The target is a DUF4160 domain-containing protein from Bacteroidaceae.

Target sequence: MPTVLDLFGLKFIIFTADRQPPHCHVKSSNGAAKFIIKDKVECVESTLKPKEQKLAEYVLEENLENIREAWKRIHGEF

Starting nanobody, the first template: EVQLQASGGGFVQPGGSLRLSCAASGYPIEYLSMGWFRQAPGKEREFVSAIRVDRGGTTYYADSVKGRFTISRDNSKNTVYLQMNSLRAEDTATYYCAPADPRNWGPVEEFEDYWGQGTQVTVSS

Co-folded model of the target and the binder:
Amino acid sequence: MPTVLDLFGLKFIIFTADRQPPHCHVKSSNGAAKFIIKDKVECVESTLKPKEQKLAEYVLEENLENIREAWKRIHGEF
Amino acid sequence: EVQLQASGGGFVQPGGSLRLSCAASGYPIEYLSMGWFRQAPGKEREFVSAIRVDRGGTTYYADSVKGRFTISRDNSKNTVYLQMNSLRAEDTATYYCAPADPRNWGPVEEFEDYWGQGTQVTVSS
């Protein structure tokens, strides 16, 4: 389904059924996390390992515009 | 398996040119800021150049190489390049490519395990 990015064993996902506020799911073989997407990212739930958490935050911050565009494409507006 | 393979180094006279290549495998570089770093024997690794992930591909250079080196990327080949012109003896080093942290222009620590051996550039009169 709409995997936005797939890097280093982390899948960054925006589901078509997701609703406001804009957010991105991150899944790995070890856990999952949910990040709210505003002018920066905010982690609201996570079972990722510490290294995975830091990588997820780095990738999200580096790709924030792309994630916002993906949310808008999937849901019609940000 | 993730790997970063730098190549294109060699022996060159001062004023000469070389083009380095960095092929990434195991992940697409288009989603990361990428950088070139170098280390001469007995010295700390230092920043050379970086190219941002953004659409414009904003580039950054250490003062010592600005105007002489050009970083670029080809996302379709998953490769970053460093064109080095007007080479000087002080450019002699092993050159490495790695994801770069645009806040401090260091390599991103979490990716340290994926760096290769680098490529040697020797500039000698």

Every structure and every effect described here was computed, not measured: a structure prediction model built each complex, and the scores of the predicted interfaces were compared. Residues are numbered sequentially along each chain.

The first candidate carried R103E/E110D, both in CDR3. With R103E/E110D, the binder was expected to bind less tightly than the template. R103E swapped a positive side chain for a negative one, while E110D kept the negative charge on a shorter side chain. The template had not yet been placed reliably on the target, and neither had this candidate, so no contacts could explain the drop. The template stayed as it was.

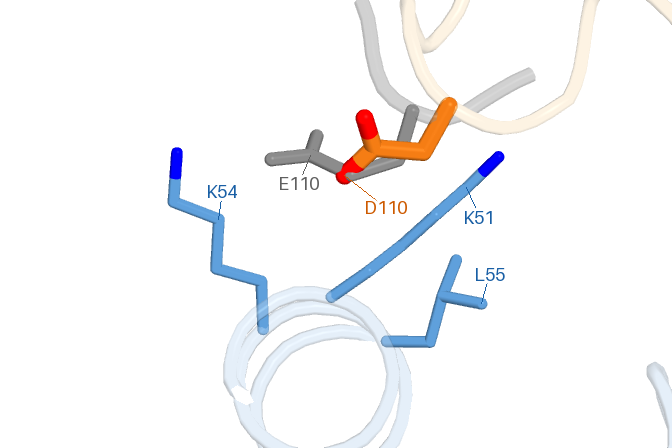
Close-up of E110D on the binder, with the old side chain in gray, the new one in orange and target residues K51, K54 and L55 in blue. Throughout, dashed lines are the polar contacts of just the one model drawn; the text counts only contacts that most of the models share.

The second candidate combined P28M in CDR1 with R52N in CDR2. The predicted effect of P28M/R52N on binding was detrimental. The first replacement put a flexible, greasy side chain where a rigid proline had been; the second removed a positive charge. The model still gave no trustworthy placement on the target, so the cause stayed open, and neither replacement could be blamed separately. The template was kept.

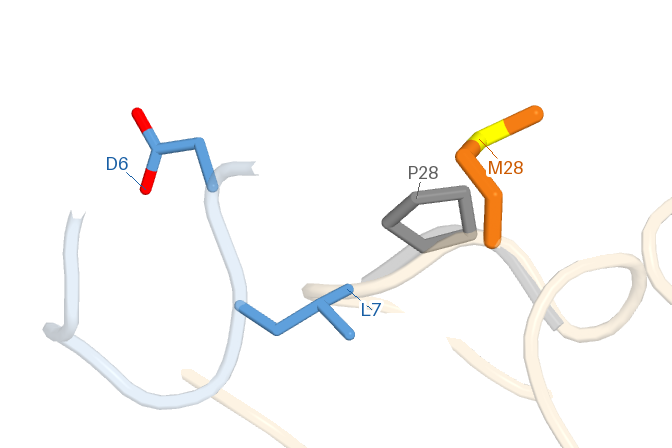
Close-up of P28M on the binder, with target residues D6 and L7.

The third candidate paired V53N in CDR2 with A100F in CDR3. In terms of binding the target, V53N/A100F presumably made the binder superior to the template. Contacts could now be read. The side chain of N53 hydrogen-bonded to the backbone of the target's E62, which a valine side chain, having no polar group, could not do. F100 hydrogen-bonded to the target's Y58 through its own backbone, so the model did not show what its aromatic ring contributed. The two replacements were never separated, and both were carried into the new template.

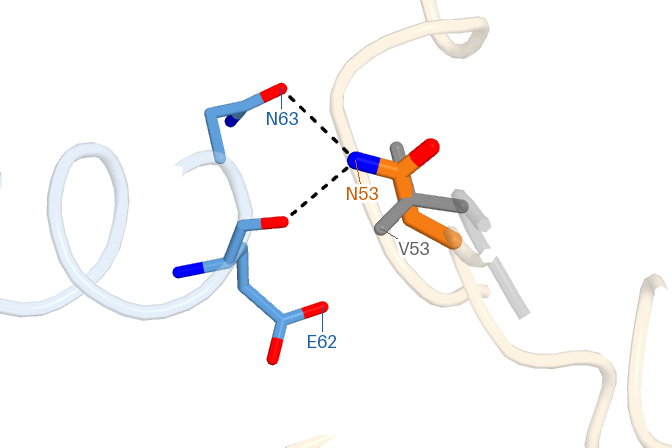
Close-up of V53N on the binder, with target residues E62 and N63.

The fourth candidate carried P99V/V108D, both in CDR3. Binder with P99V/V108D: a weaker predicted hit than the template. In the template, V108 lay against the target's Y58, while P99 only grazed it. In the candidate the roles reversed: V99 made the fuller contact and D108 the marginal one. Binder residue L32 also lost its contact with Y58, and the backbone hydrogen bonds from S33 to E62 and from E110 to K51 disappeared. A charged aspartate was probably a poor partner for an aromatic ring, though the pair was tested only together. The template did not change.

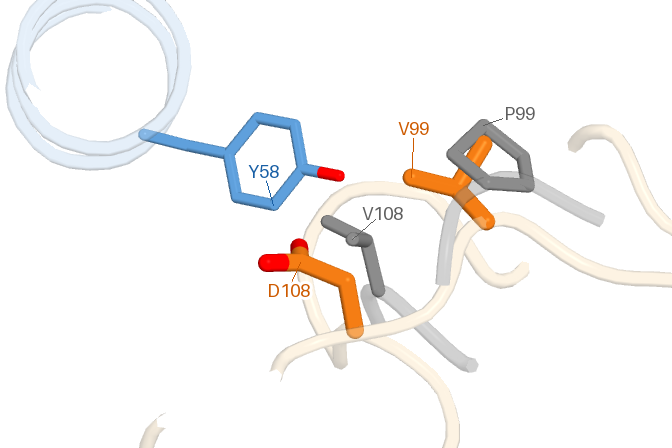
Close-up of P99V and V108D on the binder, with target residue Y58.

The fifth candidate carried V108I/F111M, also in CDR3. As long as V108I/F111M was included, the binder was predicted to track the template closely. I108 kept the contact with the target's Y58, and M111 kept the contacts that F111 had made with F8 and L55. Both replacements exchanged one greasy side chain for another, which probably explains why so little changed. With no gain to carry forward, the template stayed.

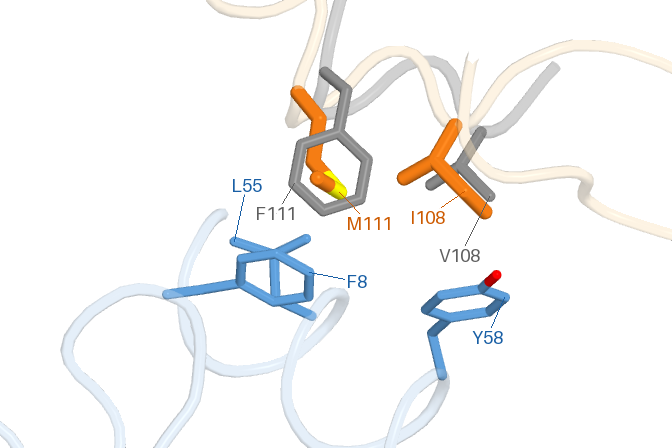
Close-up of V108I and F111M on the binder, with target residues F8, L55 and Y58.

The sixth candidate joined Y27Q and Y31W in CDR1. Benchmarked against the template, the Y27Q/Y31W variant was predicted to rank equally for binding. Q27 touched the target's L7 as well as F8, and W31 kept the tyrosine's contacts with L5, L7 and N63 while reaching N66. The backbone hydrogen bond from position 31 to N63 also survived. Elsewhere, binder residue Y114 met F8, but S33 and N53 both lost their hydrogen bonds to E62. The gains and losses may have offset each other. The template was retained.

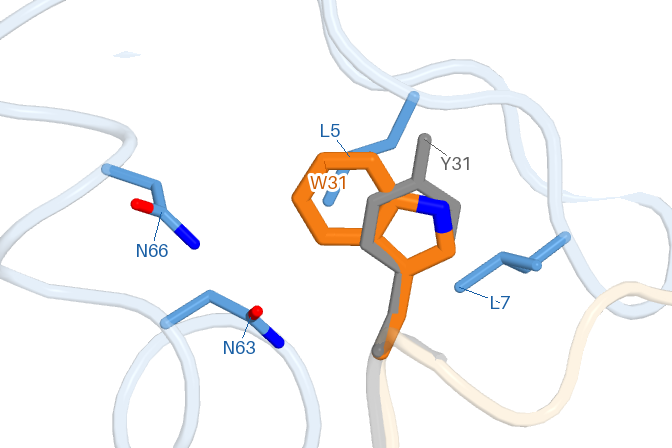
Close-up of Y31W on the binder, with target residues L5, L7, N63 and N66.

The seventh candidate combined P28W in CDR1 with G106E in CDR3. With P28W/G106E, the binder was expected to bind more tightly than the template. P28 had rested on the target's L7; W28 moved to F8, where its broad aromatic surface was plausibly a better match. Position 106 had no lasting contact with the target before or after, so its share remained unknown. P99 now met Y58, while Y27 lost F8 and Y31 lost its side-chain contact with N63. Both replacements entered the new template.

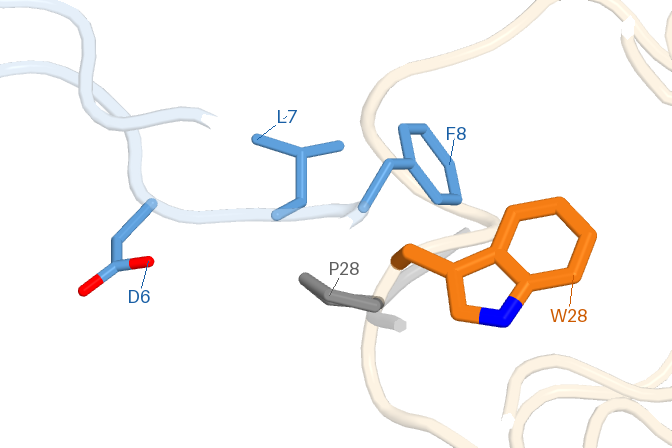
Close-up of P28W on the binder, with target residues D6, L7 and F8.

The eighth candidate paired L32F in CDR1 with F111W in CDR3. The predicted effect of L32F/F111W on binding was strongly detrimental. In the template, L32 sat against the target's F8 and Y58, and F111 against F8, L55 and Y58. With both side chains enlarged, the model no longer placed the binder reliably, so no new contacts could be trusted. Crowding is a reasonable inference, but the pair does not show which replacement mattered more. The template was unchanged.

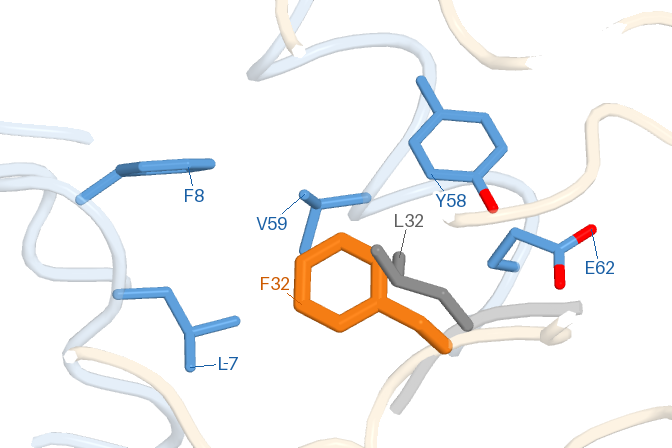
Close-up of L32F on the binder, with target residues L7, F8, Y58, V59 and E62.

The ninth candidate carried W28P in CDR1 and F100G in CDR3. In terms of binding the target, W28P/F100G presumably made the binder inferior to the template. P28 returned to the target's L7, giving up the tryptophan's contact with F8, even though Y27 recovered F8 and Y31 recovered N63. G100 kept the backbone hydrogen bond to Y58, as expected of a bond that does not use the side chain. Losing the aromatic surface of W28 may have contributed, but F100G changed at the same time. The template stayed in place.

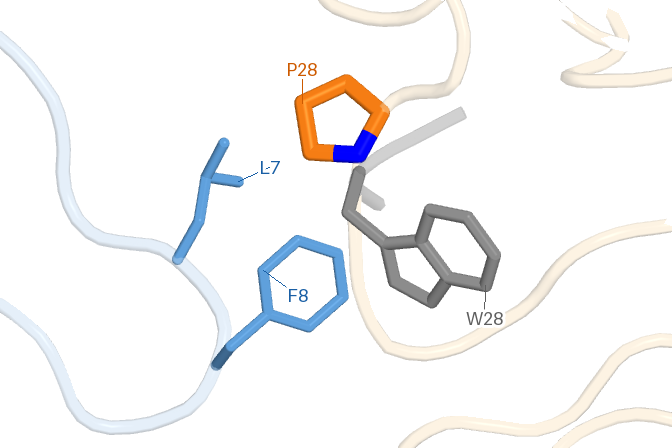
Close-up of W28P on the binder, with target residues L7 and F8.

The tenth candidate had a single replacement, F111L in CDR3. Binder with F111L: a stronger predicted hit than the template. L111 kept the contacts with the target's F8 and L55 but gave up Y58. Y114 gained F8, whereas V2 lost F8, P99 lost Y58 and D113 lost its salt bridge with K51. Those contacts alone do not account for an improvement. One possible reading is that a smaller greasy side chain suited this spot better than a bulky ring. F111L joined the template, and here the credit was its own.

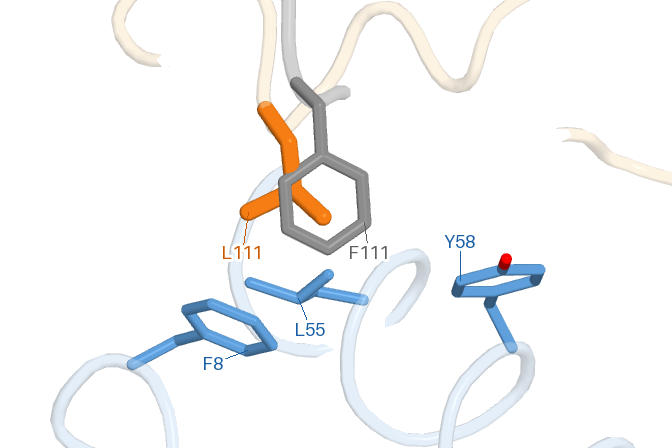
Close-up of F111L on the binder, with target residues F8, L55 and Y58.

The eleventh candidate combined L32S in CDR1 with F100L in CDR3. As long as L32S/F100L was included, the binder was predicted to underperform the template by a wide margin. S32 still touched the target's Y58 but lost F8, and W28 lost F8 as well. L100 preserved the backbone hydrogen bond to Y58. New contacts from Y27 to F8 and from P102 to E62, plus a backbone hydrogen bond from E110 to K51, did not make up the difference. Small, polar serine probably offered too little greasy surface at position 32, although F100L may have played a part. The template was kept.

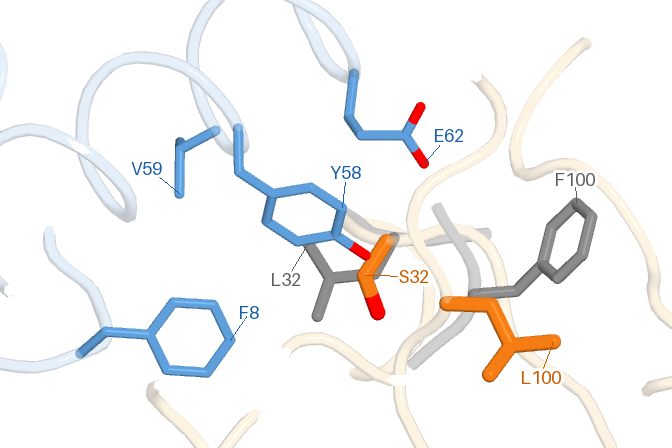
Close-up of L32S and F100L on the binder, with target residues F8, Y58, V59 and E62.

The twelfth candidate carried only E30R, in CDR1. Benchmarked against the template, the E30R variant was predicted to rank equally for binding. Neither the negative glutamate nor the positive arginine held a lasting contact with the target. That probably explains why even a reversal of charge made little difference. The template remained the same.

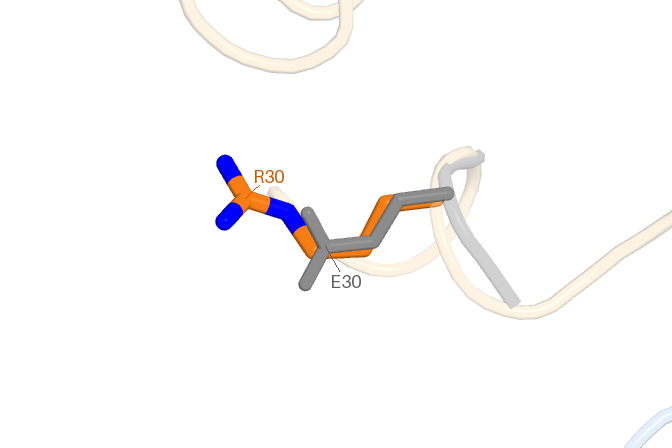
Close-up of E30R on the binder, where no target residue was close enough to be drawn.

The thirteenth candidate carried P99F/E110I, both in CDR3. With P99F/E110I, the binder was expected to bind far less tightly than the template. E110 had contacted the target's K51, K54 and L55; I110 kept K54 and L55 but lost K51. F99 reached F8 instead of grazing Y58. V2 also gained F8, and L32 and P102 gained E62, while W28 lost F8. Isoleucine has no negative charge to offer the lysines, a likely part of the problem, but the effect of P99F was not isolated. Neither replacement was carried forward.

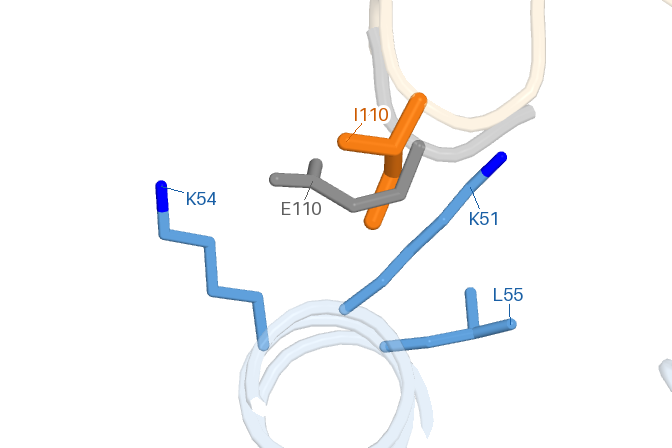
Close-up of E110I on the binder, with target residues K51, K54 and L55.

The fourteenth candidate had Y31I alone, in CDR1. The predicted effect of Y31I on binding was strongly detrimental. Y31 had rested on the target's L5 and L7 and hydrogen-bonded to N63 through its backbone. I31 kept that backbone bond but lost both leucine contacts. A new contact from P99 to Y58 and a backbone hydrogen bond from E110 to K51 did not compensate. The smaller side chain, lacking an aromatic ring, probably covered too little of this greasy surface. The template did not change.

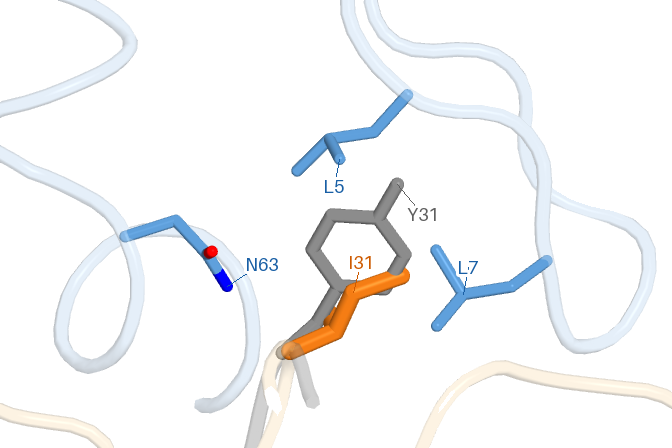
Close-up of Y31I on the binder, with target residues L5, L7 and N63.

The fifteenth candidate had I29F alone, in CDR1. In terms of binding the target, I29F presumably made the binder superior to the template. Neither I29 nor F29 held a lasting contact with the target, so any benefit was indirect. Nearby, the side chain of Y27 gained a hydrogen bond to the backbone of the target's D6 and a contact with L7, and Y31 regained N63. The larger aromatic side chain may have helped the loop settle into a more useful shape. I29F became part of the template.

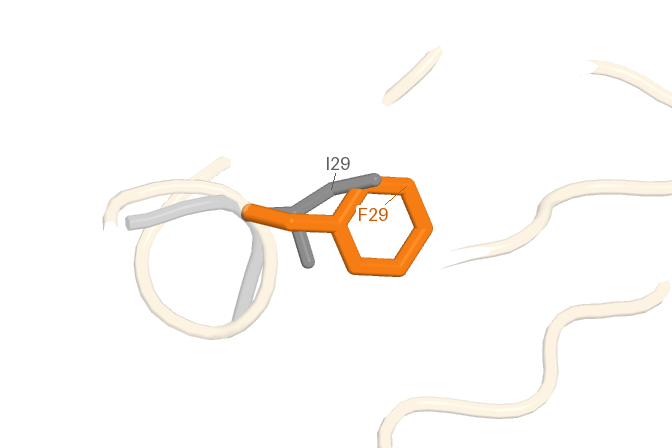
Close-up of I29F on the binder, where no target residue was close enough to be drawn.

The sixteenth candidate had E110W alone, in CDR3. Binder with E110W: a far weaker predicted hit than the template. W110 still touched the target's K51 and K54, but exchanged L55 for Y58, and R103 lost its contact with E61. Tryptophan is bulky and uncharged, so it probably could not replace the attraction between a negative glutamate and two positive lysines. The template was retained.

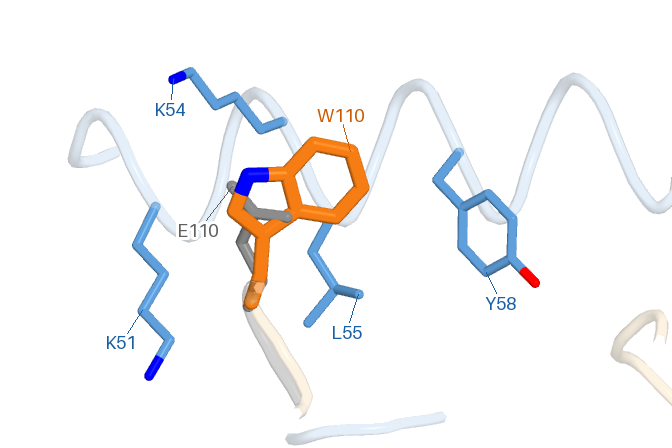
Close-up of E110W on the binder, with target residues K51, K54, L55 and Y58.

The seventeenth candidate had L111K alone, in CDR3. As long as L111K was included, the binder was predicted to underperform the template by a wide margin. K111 still reached the target's F8 and L55, but Y27 lost its hydrogen bond to the backbone of D6. The likely difficulty was a positive charge set against greasy neighbors: the contacts persisted, but their chemistry no longer matched. The template stayed as it was.

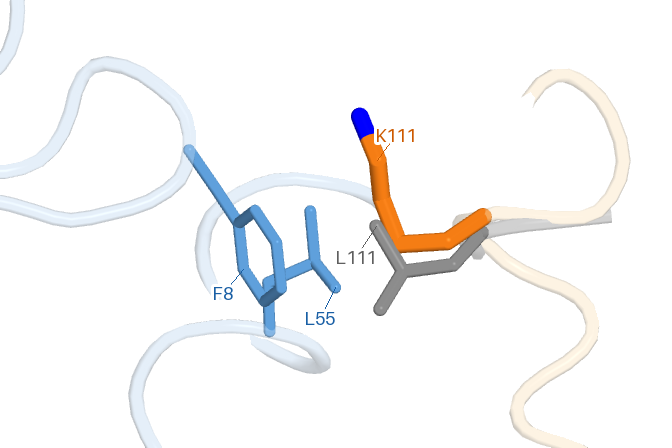
Close-up of L111K on the binder, with target residues F8 and L55.

The eighteenth candidate had V108I alone, in CDR3. Benchmarked against the template, the V108I variant was predicted to rank lower for binding. I108 touched the target's Y58 just as V108 had, so the contacts did not explain the drop. The same replacement had looked harmless beside F111M in an earlier template, a reminder that an effect can depend on its surroundings. The template was kept.

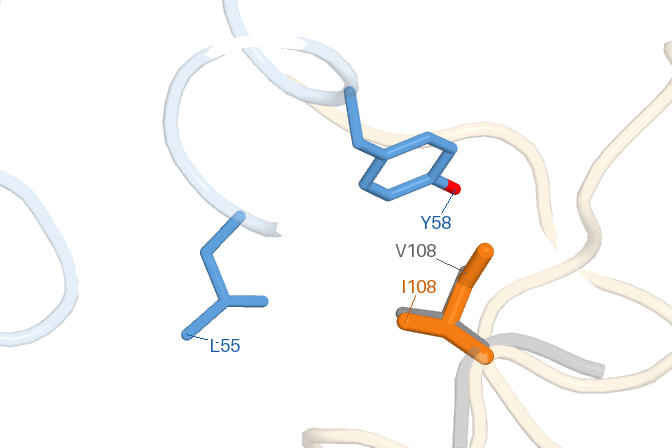
Close-up of V108I on the binder, with target residues L55 and Y58.

The best design overall was therefore the I29F candidate, which also carried V53N, A100F, P28W, G106E and F111L. It was predicted to bind far better than the starting nanobody, and its modelled interface was confident.

Final design: EVQLQASGGGFVQPGGSLRLSCAASGYWFEYLSMGWFRQAPGKEREFVSAIRNDRGGTTYYADSVKGRFTISRDNSKNTVYLQMNSLRAEDTATYYCAPFDPRNWEPVEELEDYWGQGTQVTVSS

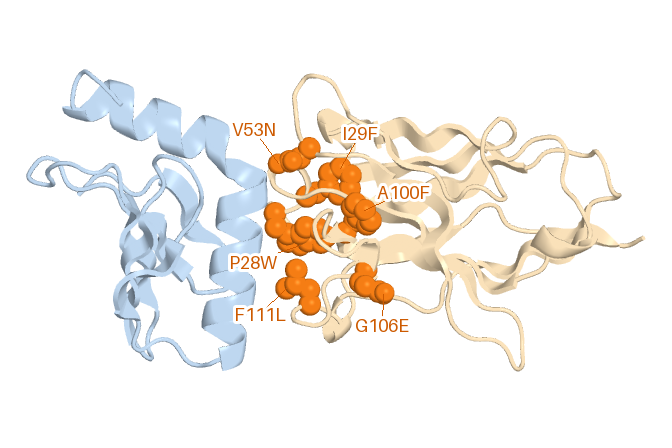
The whole final complex, with the target in pale blue, the binder in pale orange and the side chains that differ from the start shown as orange spheres.

For this target, the predictions favored a binder that covers a greasy surface and meets the charges around it. On the target, L5, L7, F8, L55 and Y58 supplied the greasy part. On the binder, position 31 favored a large aromatic: tyrosine served well, tryptophan was tolerated alongside Y27Q, and isoleucine alone was costly. Position 28 appeared to favor tryptophan against F8, although it was always changed with a partner. Position 32 seemed to need leucine, since pairs containing phenylalanine or serine there fared badly. Position 111 favored leucine over phenylalanine, and lysine was a poor choice. At position 108, valine was the safest option.

Charge mattered at the edges. E110 faced the target's K51 and K54, and no replacement tried there helped; tryptophan alone was clearly harmful. In the final model, R52 formed a salt bridge with the target's E62, and R103 lay against E61. Candidates that removed either arginine ranked lower, but always with a second change. N53 added a side-chain hydrogen bond to the backbone of E62, though its benefit was never separated from that of A100F.

Away from direct contact, F29 was favored and position 30 tolerated either charge, while the value of E106 remained unresolved. The predictions advise against placing charge in the greasy center, trimming Y31, or giving up the negative charge at position 110.